A nanobody against the UPF0235 protein UW94_C0013G0018

The surface this nanobody covers is a stretch of beta strands and adjoining loops, where exposed hydrophobic side chains lie among lysines, glutamates and an arginine. It belongs to the UPF0235 protein UW94_C0013G0018, from the Parcubacteria group. Every structure and every effect on binding described here is computed, not measured.

Target sequence: MKIIVHVKPRSSQAKVEQISDEEYKVWVRAVPEKGRANEEMQQLLADYFQIKRSAVRLVIGKTAREKLVEIIGK

Starting nanobody: EVQLVESGGGLVQPGRSLTLSCAASGFTFPIYFGGWYRQAPGKQRELVAAIIDEETGYADSVKGRFTISRDNAKNSIYLQMNSLRPEDTALYYCAAIDPGIDSFYWGQGTQVTVSS

Folding the sequences together gives this model.
């Protein structure tokens, strides 16, 4: 399953919100530097979908606020 | 007013090619996110291809056959579809994000039918 994720870095909260079937918003506390925001996003999505972090793959958008993410589920 | 208009669909034989176009208006430019989705009868809508900044990503079923591109001078997003198969038959939708609203906009769709 591939989804679009809007990442909000430097947030006071860490949370995941589903906007539609294909679109999620993820708030992270991490700064957007050195991949920290991306790592927190992947962990929050893994927790949200109750899967391993390795099953949350960033496909494109490493430095963009919108990202294409693959959720490798069973 | 934000608008996306798809064109280029049609009936083609297996193995042929089509180019879909998506003309965007009313967006804050340049468009940094563009996507193509498709929905076959009785199936859920699925992502086909996305372009974010300069990076592209594809569904596994179309990788190597389809290419997404963007022409910011024409405010357009394209999908080149090669080696078309009957299972590519679907209504194809363009999507883009208006950064000011932080949400998807969708076109009306263009039908692609691949049949001998």
């Amino acid at each position: 399953m591939k989804i679009i994720v809007h990442v909000k870095p430097r947030s006071s909260q860490a949370k995941v919100e589903q906007i539609s079937d294909e679109e999620y918003k993820v708030w992270v506390r991490a700064v957007p530097e050195k991949g920290r925001a991306n790592e927190e996003m992947q962990q929050l999505l893994a927790d949200y979908f109750q899967i391993k972090r390795s099953a949350v793959r960033l496909v494109i958008g490493k430095t963009a606020r919108e990202k294409l993410v693959e959720i490798i589920g069973k | 007013e934000v608008q996306l208009v798809e064109s280029g669909g049609g009936l083609v034989q297996p193995g042929r090619s089509l180019t879909l176009s998506c003309a965007a208006s009313g967006f804050t430019f340049p468009i940094y996110f563009g996507g193509w989705y498709r929905q076959a009868p009785g199936k859920q809508r699925e992502l086909v291809a996305a372009i974010i900044d300069e990076e592209t990503g594809y569904a596994d079923s179309v990788k190597g056959r389809f290419t997404i591109s963007r022409d910011n001078a024409k405010n357009s997003i394209y999908l080149q579809m090669n080696s078309l198969r009957p299972e590519d038959t679907a209504l194809y939708y363009c999507a883009a994000i208006d950064p000011g609203i932080d949400s998807f906009y969708w076109g009306q769709g263009t039908q692609v039918t691949v049949s001998s």

Residues are numbered sequentially along each chain, without an antibody numbering scheme. All mutations are in the binder, whose three binding loops are CDR1, CDR2 and CDR3. Each step is made on, and compared with, the working design, meaning the best variant so far.

1. What does Phe33→Glu/Glu55→Thr do to the starting design? Predicted affinity decreases. Phe33 in CDR1 rests against the target's Ile4, while Glu55 in CDR2 lies on the target's Ile60 and hydrogen-bonds to the backbone of its Gly61. The variant cannot be placed reliably, so its contacts are unknown. A charge beside Ile4 and a shorter reach at position 55 are both plausible costs. The start remains the working design.

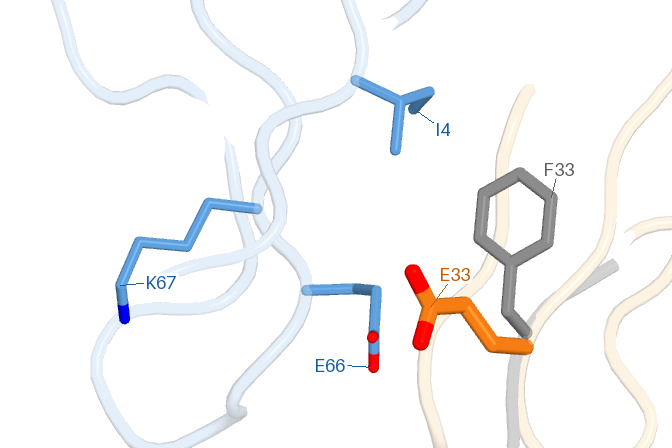
Phe33→Glu, with the variant laid onto the earlier design's pose, shows the old side chain in gray, the new one in orange, and target Ile4, Glu66 and Lys67 in blue. These views use one predicted model apiece and draw its polar contacts as dashes; the text counts only contacts that most of the models share.

2. How does a positive charge in CDR3, Ile97→Lys, fare? It is predicted to be harmless but no help, and is not kept. Ile97 leans on the target's Glu66. Lysine keeps that contact, adds a salt bridge to it and hydrogen-bonds to target His6. However, it also sits near the positive target Lys8, and binder Tyr32 loses a hydrogen bond to target Arg65, so gains and losses may cancel.

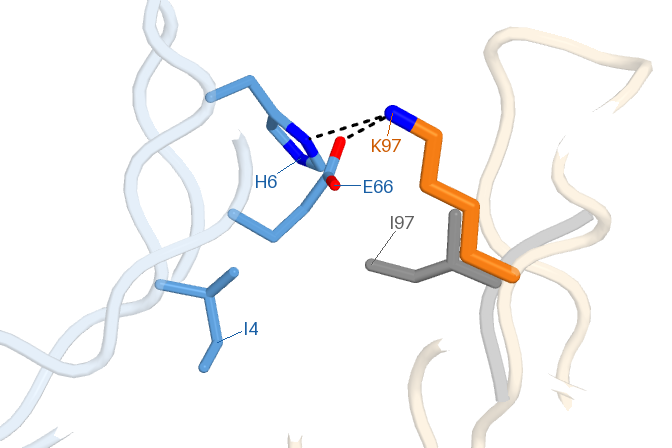
Ile97→Lys is shown with target Ile4, His6 and Glu66.

3. And the opposite charge, Ile97→Glu? Computed binding goes down, so isoleucine stays. No dependable structure emerges for this complex. Because position 97 lies against the target's Glu66, repulsion between two carboxylates is a reasonable inference, and it fits the tolerance for lysine.

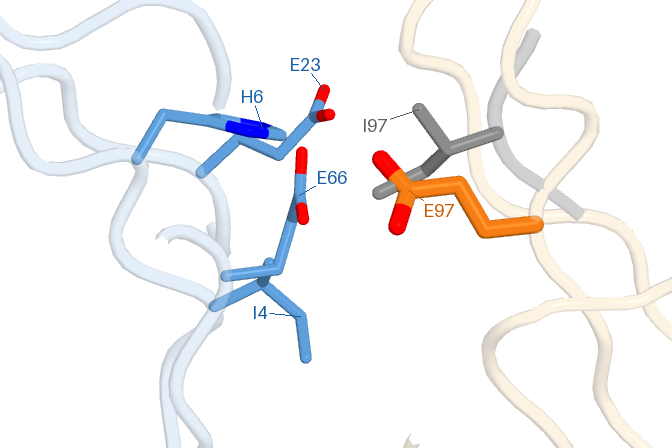
Ile97→Glu is shown with target Ile4, His6, Glu23 and Glu66.

4. Does trimming a CDR2 side chain with Asp53→Ala matter? Predicted affinity is about unchanged. Asp53 only grazes the target's Ala64, and alanine makes no lasting contact, which suggests that the acid contributes little. The hydrogen bond from binder Tyr32 to target Arg65 disappears again without evident cost. The mutation is left aside.

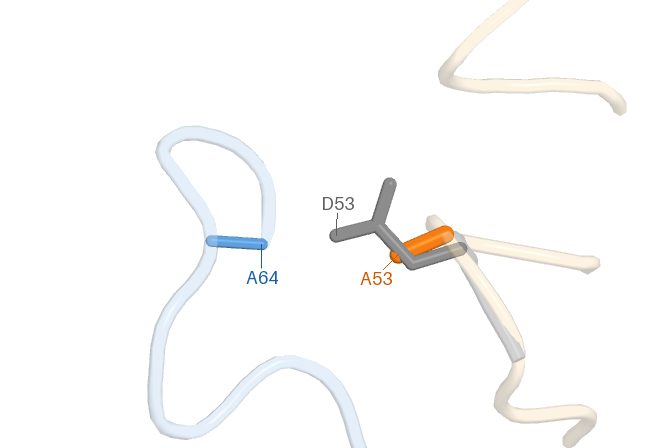
Asp53→Ala appears beside target Ala64.

5. What comes of Asp102→Gln/Phe104→Leu in CDR3? The variant is more likely to bind, by the model, and becomes the working design. Asp102 forms salt bridges with the target's Lys8 and Lys25 but sits close to its acidic Glu66. Neutral glutamine gives up both the bridges and the repulsion, and hydrogen-bonds to Lys8. Leu104 keeps the phenylalanine's contact with target Ile4 and adds target Glu23, while the binder's framework Trp106 settles against target Glu22. Charge relief or a closer fit could be responsible, and the two are not separated here.

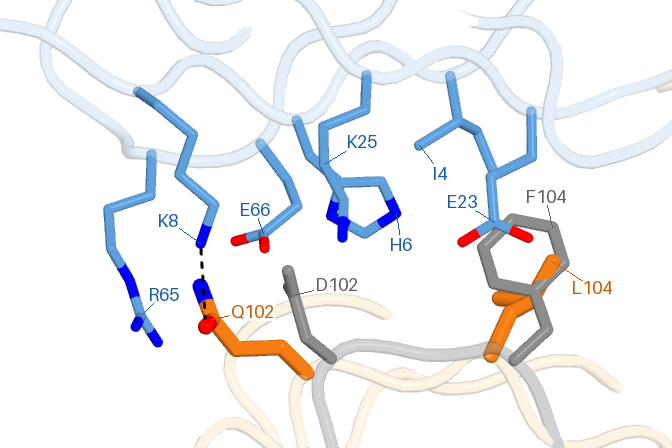
Asp102→Gln/Phe104→Leu is shown among target Ile4, His6, Lys8, Glu23, Lys25, Arg65 and Glu66.

6. What if CDR2 trades away two acids through Asp53→Asn/Glu55→Ile? The pair is predicted to be harmful and is dropped, with no trustworthy picture of how it docks. Position 53 has already tolerated alanine, so suspicion falls on position 55. An isoleucine side chain might still touch the target's Ile60, but it cannot hydrogen-bond to the backbone of target Gly61.

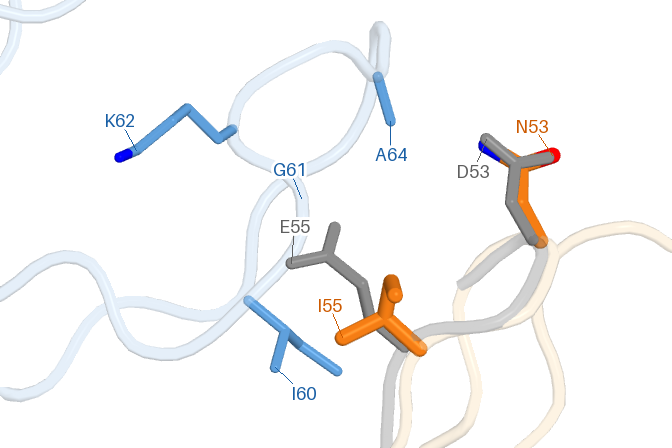
Asp53→Asn/Glu55→Ile is shown with target Ile60, Gly61, Lys62 and Ala64.

7. How does the design respond to Phe33→Met? Computed binding holds level, and phenylalanine is retained. Methionine covers the target's Ile4 as the ring does, although binder Leu104 loses its own contact with that residue. Hydrophobic character seems to matter more here than aromaticity.

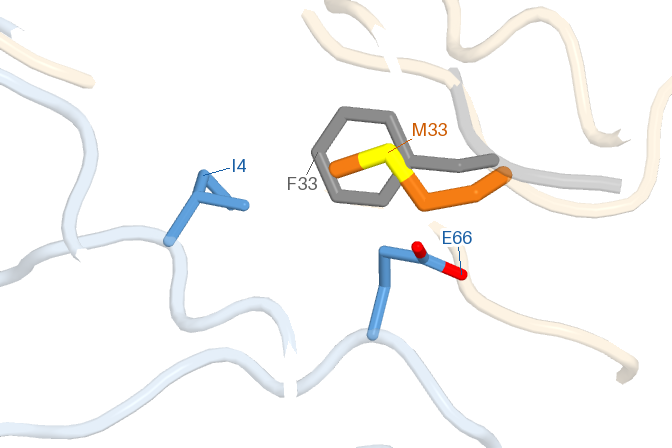
Phe33→Met appears with target Ile4 and Glu66.

8. What follows from Ile52→Tyr/Glu55→Asp in CDR2? Predicted affinity decreases sharply, and neither mutation is kept. Ile52 nestles against the target's Ile60, Gly61 and Lys67, on the same patch that binder Glu55 grips. The variant has no reliable docked arrangement. Tyrosine may be too bulky for that space, and aspartate, one carbon shorter than glutamate, may fall short of the target backbone.

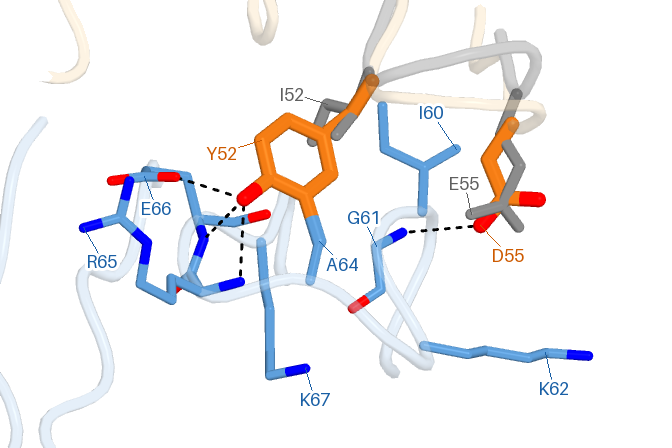
Ile52→Tyr/Glu55→Asp is shown with target Ile60, Gly61, Lys62 and Ala64 through Lys67.

9. Does Tyr58→Glu, farther along CDR2, make a difference? The variant is about as likely to bind, by the model, and is not adopted. Tyr58 merely brushes the target's Lys2, and glutamate finds no stable partner despite having the opposite charge to that lysine. Binder Ile97 picks up a contact with target His6, to no clear benefit.

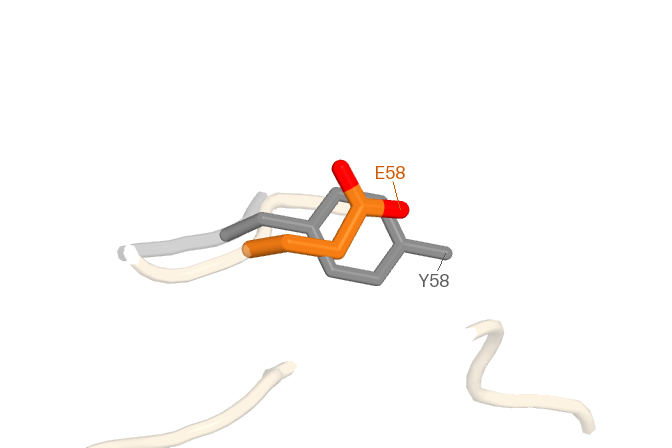
Tyr58→Glu is shown with no target residue close enough to be drawn.

10. What is the effect of Ile97→Thr/Gln102→Asp? Predicted affinity stays about the same, so the working design stands. Threonine loses the packing against target Glu66 and only skims target His6. Asp102 replaces glutamine's hydrogen bond with salt bridges to the target's Lys8, Lys25 and Arg65, but again lies near Glu66. Binder Tyr32 loses its hydrogen bond to Glu66, and binder Leu104 exchanges contact with target Ile4 for a backbone hydrogen bond to target Glu23. The added salt bridges may simply offset the losses.

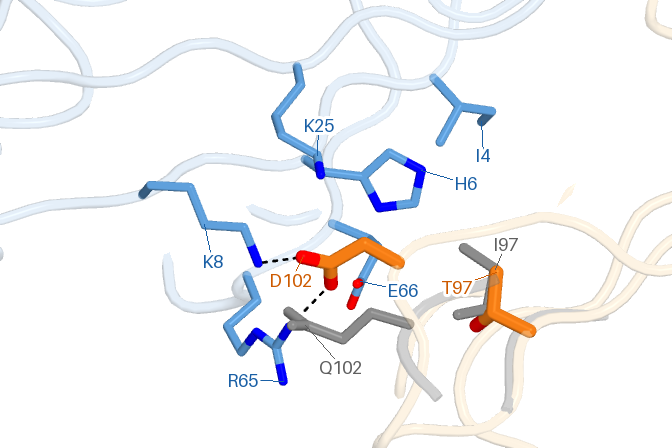
Ile97→Thr/Gln102→Asp is shown among target Ile4, His6, Lys8, Lys25, Arg65 and Glu66.

11. How does Tyr32→Trp/Leu104→His turn out? Computed binding goes down steeply, and the pair is discarded. In the working design, Tyr32 of CDR1 lies against and hydrogen-bonds to the target's Glu66, while Leu104 touches the target's Ile4 and Glu23. With no credible structure for the variant, the causes are conjecture: tryptophan may crowd its site, and polar histidine may be a poor partner for Ile4.

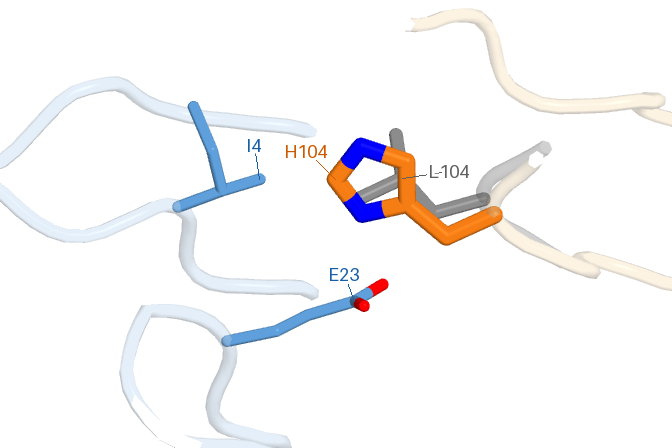
Leu104→His appears with target Ile4 and Glu23.

12. What about Tyr32→Ser/Ile51→Val? Predicted affinity increases greatly, and both mutations join the working design. Serine keeps a hydrogen bond to target Glu66 but gives up the ring's packing there and the bond to target Arg65. Position 51 in CDR2 hardly meets target Ile60 with either side chain. Elsewhere, binder Ile97 gains contact with target His6, and binder Leu104 gains a backbone hydrogen bond to target Glu23. Smaller side chains may let CDR3 seat better, but the contacts do not fully explain so large a gain, and neither mutation can claim it alone.

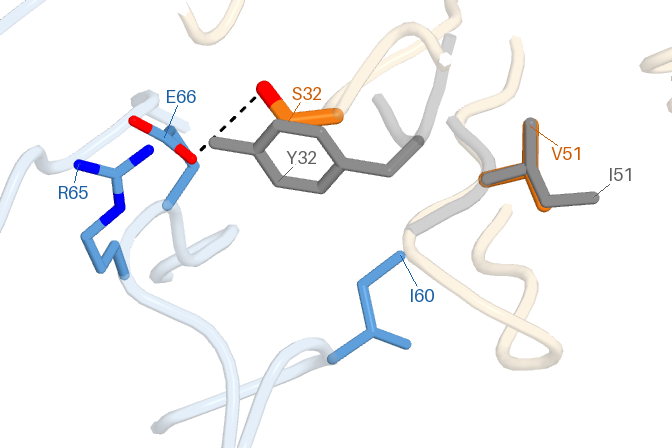
Tyr32→Ser/Ile51→Val is shown with target Ile60, Arg65 and Glu66.

13. With the target's acidic Glu66 nearby, what does Ser32→Arg do? It is predicted to be harmful, so serine stays. Arginine loses the hydrogen bond to Glu66 and makes no persistent target contact in return. Binder Gln102 gains a backbone hydrogen bond to target His6, but framework Tyr37 comes away from target Glu22. The site appears to suit a short polar group better than a long one, even of complementary charge.

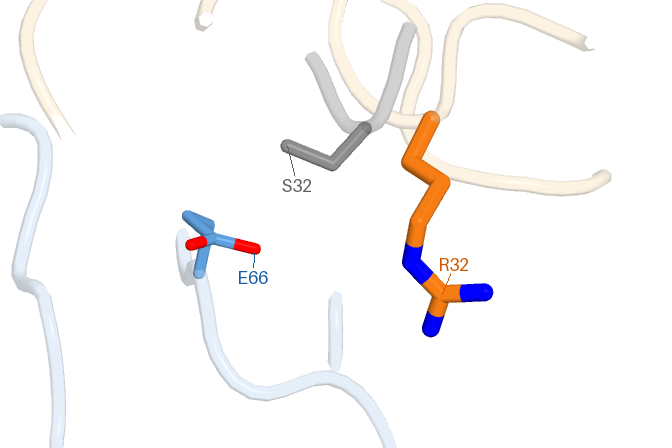
Ser32→Arg appears beside target Glu66.

14. Where does Ile52→Asn/Glu55→Gly lead? The variant is far less likely to bind, by the model, and is set aside. Asn52 hydrogen-bonds to the backbone of target Glu66 instead of packing against the target's Ile60, Gly61 and Lys67. Gly55 loses the bond to Gly61 and scarcely reaches Ile60. Binder Glu54 now touches Gly61 and bonds to the backbone of target Lys62 and Thr63, but these mostly polar contacts apparently cannot replace the cover over Ile60.

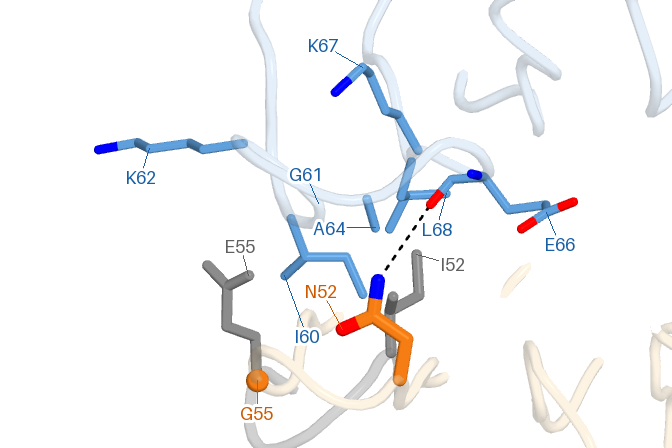
Ile52→Asn/Glu55→Gly is shown among target Ile60, Gly61, Lys62, Ala64, Glu66, Lys67 and Leu68.

15. What happens when Ala50→Trp/Val51→Trp puts two large rings in CDR2? Predicted affinity decreases a great deal, and the small residues remain. Ala50 lightly touches the target's Ile60 and Leu68, whereas Trp50 presses on both and on target Lys2. Position 51 stays marginal. Meanwhile, binder Ile52 and Glu55 lose their hold on target Gly61, and framework Leu47 leaves Lys2. The added bulk probably displaces neighbors that already fit.

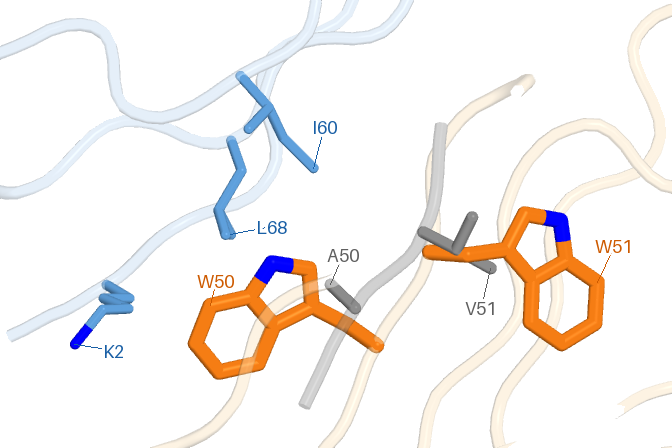
Ala50→Trp/Val51→Trp is shown with target Lys2, Ile60 and Leu68.

16. How does Ile52→Asn/Gln102→Asp compare? Computed binding goes down by a wide margin, and the pair is rejected. Isoleucine's packing gives way to faint contacts with the target's Ile60, Gly61 and Ala64. Gln102 is only loosely engaged in the current working design, and aspartate adds a hydrogen bond to target His6 and a salt bridge to target Lys8, though near the like charge of target Glu66. Since Asp102 is tolerated in step 10, the loss of Ile52 is the likelier cause.

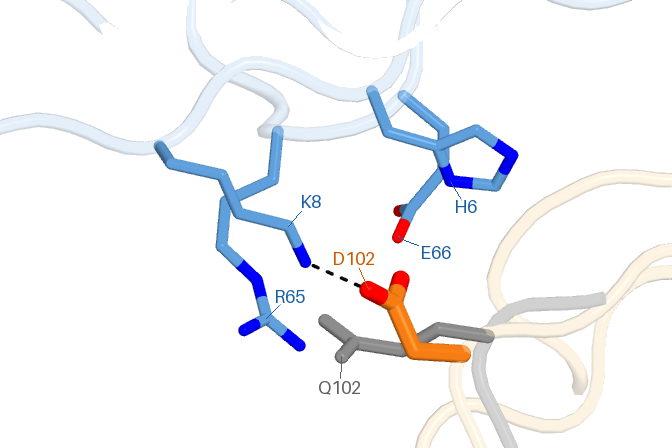
Gln102→Asp appears with target His6, Lys8, Arg65 and Glu66.

17. What does adding a side chain to CDR2 with Gly57→Tyr bring? It is predicted to be helpful, and Tyr57 enters the working design. Glycine makes only glancing contact with target Ile60. Tyrosine lies across the target's Lys2, Val59, Ile60 and Leu68 and hydrogen-bonds to Lys2, though framework Tyr37 loses contact with target Glu22. A ring tipped with a hydroxyl seems well matched to a hydrophobic patch bordered by lysine.

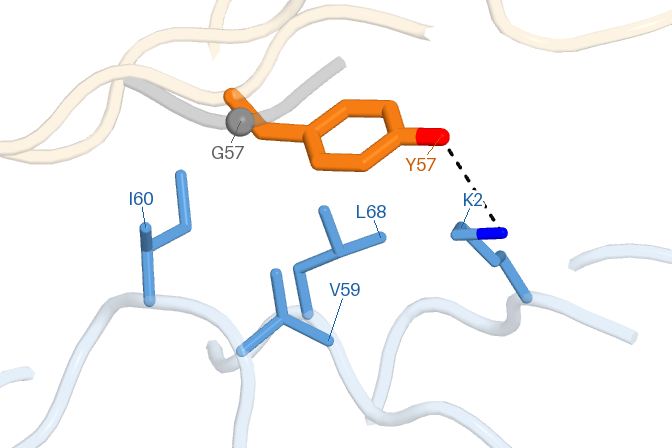
Gly57→Tyr is shown with target Lys2, Val59, Ile60 and Leu68.

18. What results from Val51→Ile/Ile97→Pro? The variant is less likely to bind, by the model, and is not carried forward. Position 51 loses its slight touch on target Ile60, and proline keeps target Glu66 but loses target His6. Binder Phe33 and Gln102 gain contacts with those two residues, respectively, while binder Glu55 loses a hydrogen bond to the backbone of target Lys62. Proline may constrain CDR3 awkwardly, but the return to Ile51 could also contribute.

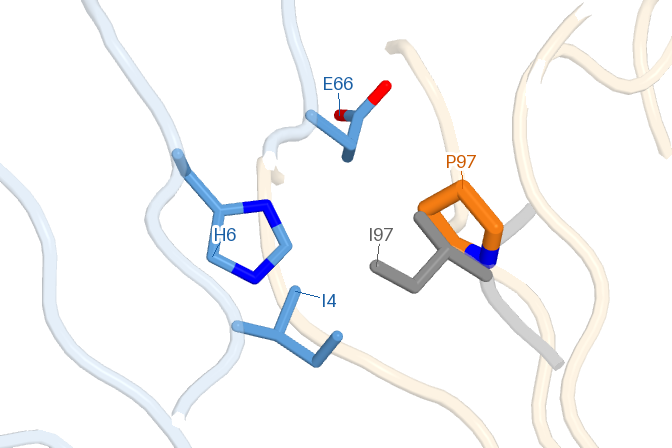
Ile97→Pro appears with target Ile4, His6 and Glu66.

19. Does the much larger side chain of Asp53→Trp alter things? It is predicted to be harmless, with no gain, and is not kept. Aspartate skims the target's Thr63 and Ala64, and even tryptophan does no more than brush Ala64. Together with the alanine result, this suggests that position 53 lies at the rim of the interface.

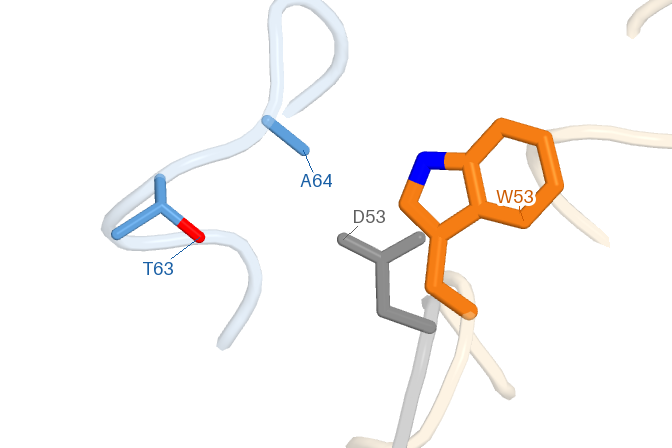
Asp53→Trp appears beside target Thr63 and Ala64.

Which design comes out best? It is the one from step 17, carrying Tyr32→Ser/Ile51→Val/Gly57→Tyr/Asp102→Gln/Phe104→Leu. Its predicted affinity is far above that of the start, and its interface is modelled with confidence.

Final sequence: EVQLVESGGGLVQPGRSLTLSCAASGFTFPISFGGWYRQAPGKQRELVAAVIDEETYYADSVKGRFTISRDNAKNSIYLQMNSLRPEDTALYYCAAIDPGIQSLYWGQGTQVTVSS

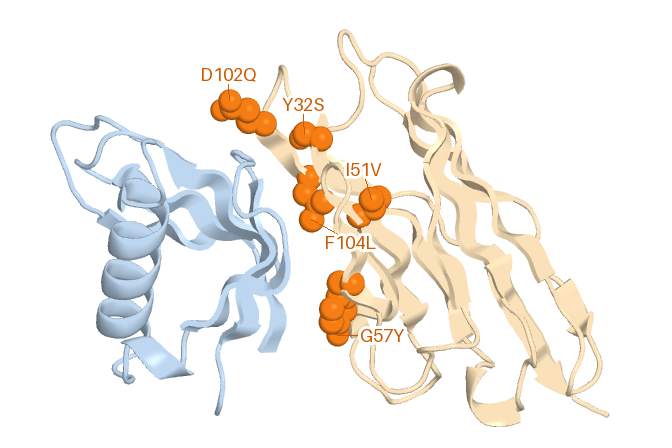
The whole final complex shows the target in pale blue and the binder in pale orange, with side chains that differ from the start as orange spheres.

What does this target want from a binder? The predictions favor hydrophobic cover for two patches on its strands. Around the target's Val59, Ile60 and Leu68, that means binder Ile52 and Tyr57, supported by framework Leu47, with Glu55 long enough to reach the backbone of the adjoining target loop. Over the target's Ile4, it means phenylalanine or methionine at binder position 33 and leucine at 104.

At the charged parts of the site, the predictions favor a small hydrogen-bonding residue at binder position 32, facing target Glu66, in company with Val51. Isoleucine or lysine suits position 97, against target His6 and Glu66. Binder Gln102 bonds to target Lys8, although its advantage over aspartate is never isolated. Framework Arg45 and Trp106 hold target Glu22 through a salt bridge and packing, respectively. Binder positions 53 and 58 are indifferent to the replacements tried.

The predictions disfavor glutamate at binder position 97 and arginine at 32. On the evidence of paired mutations, they also disfavor replacing Ile52 with a polar or bulky residue, giving up Glu55, and crowding positions 50 and 51 with large rings. Extra salt bridges bring no computed gain in any variant that adds them, so a close fit appears to be a better guide than charge matching on this surface.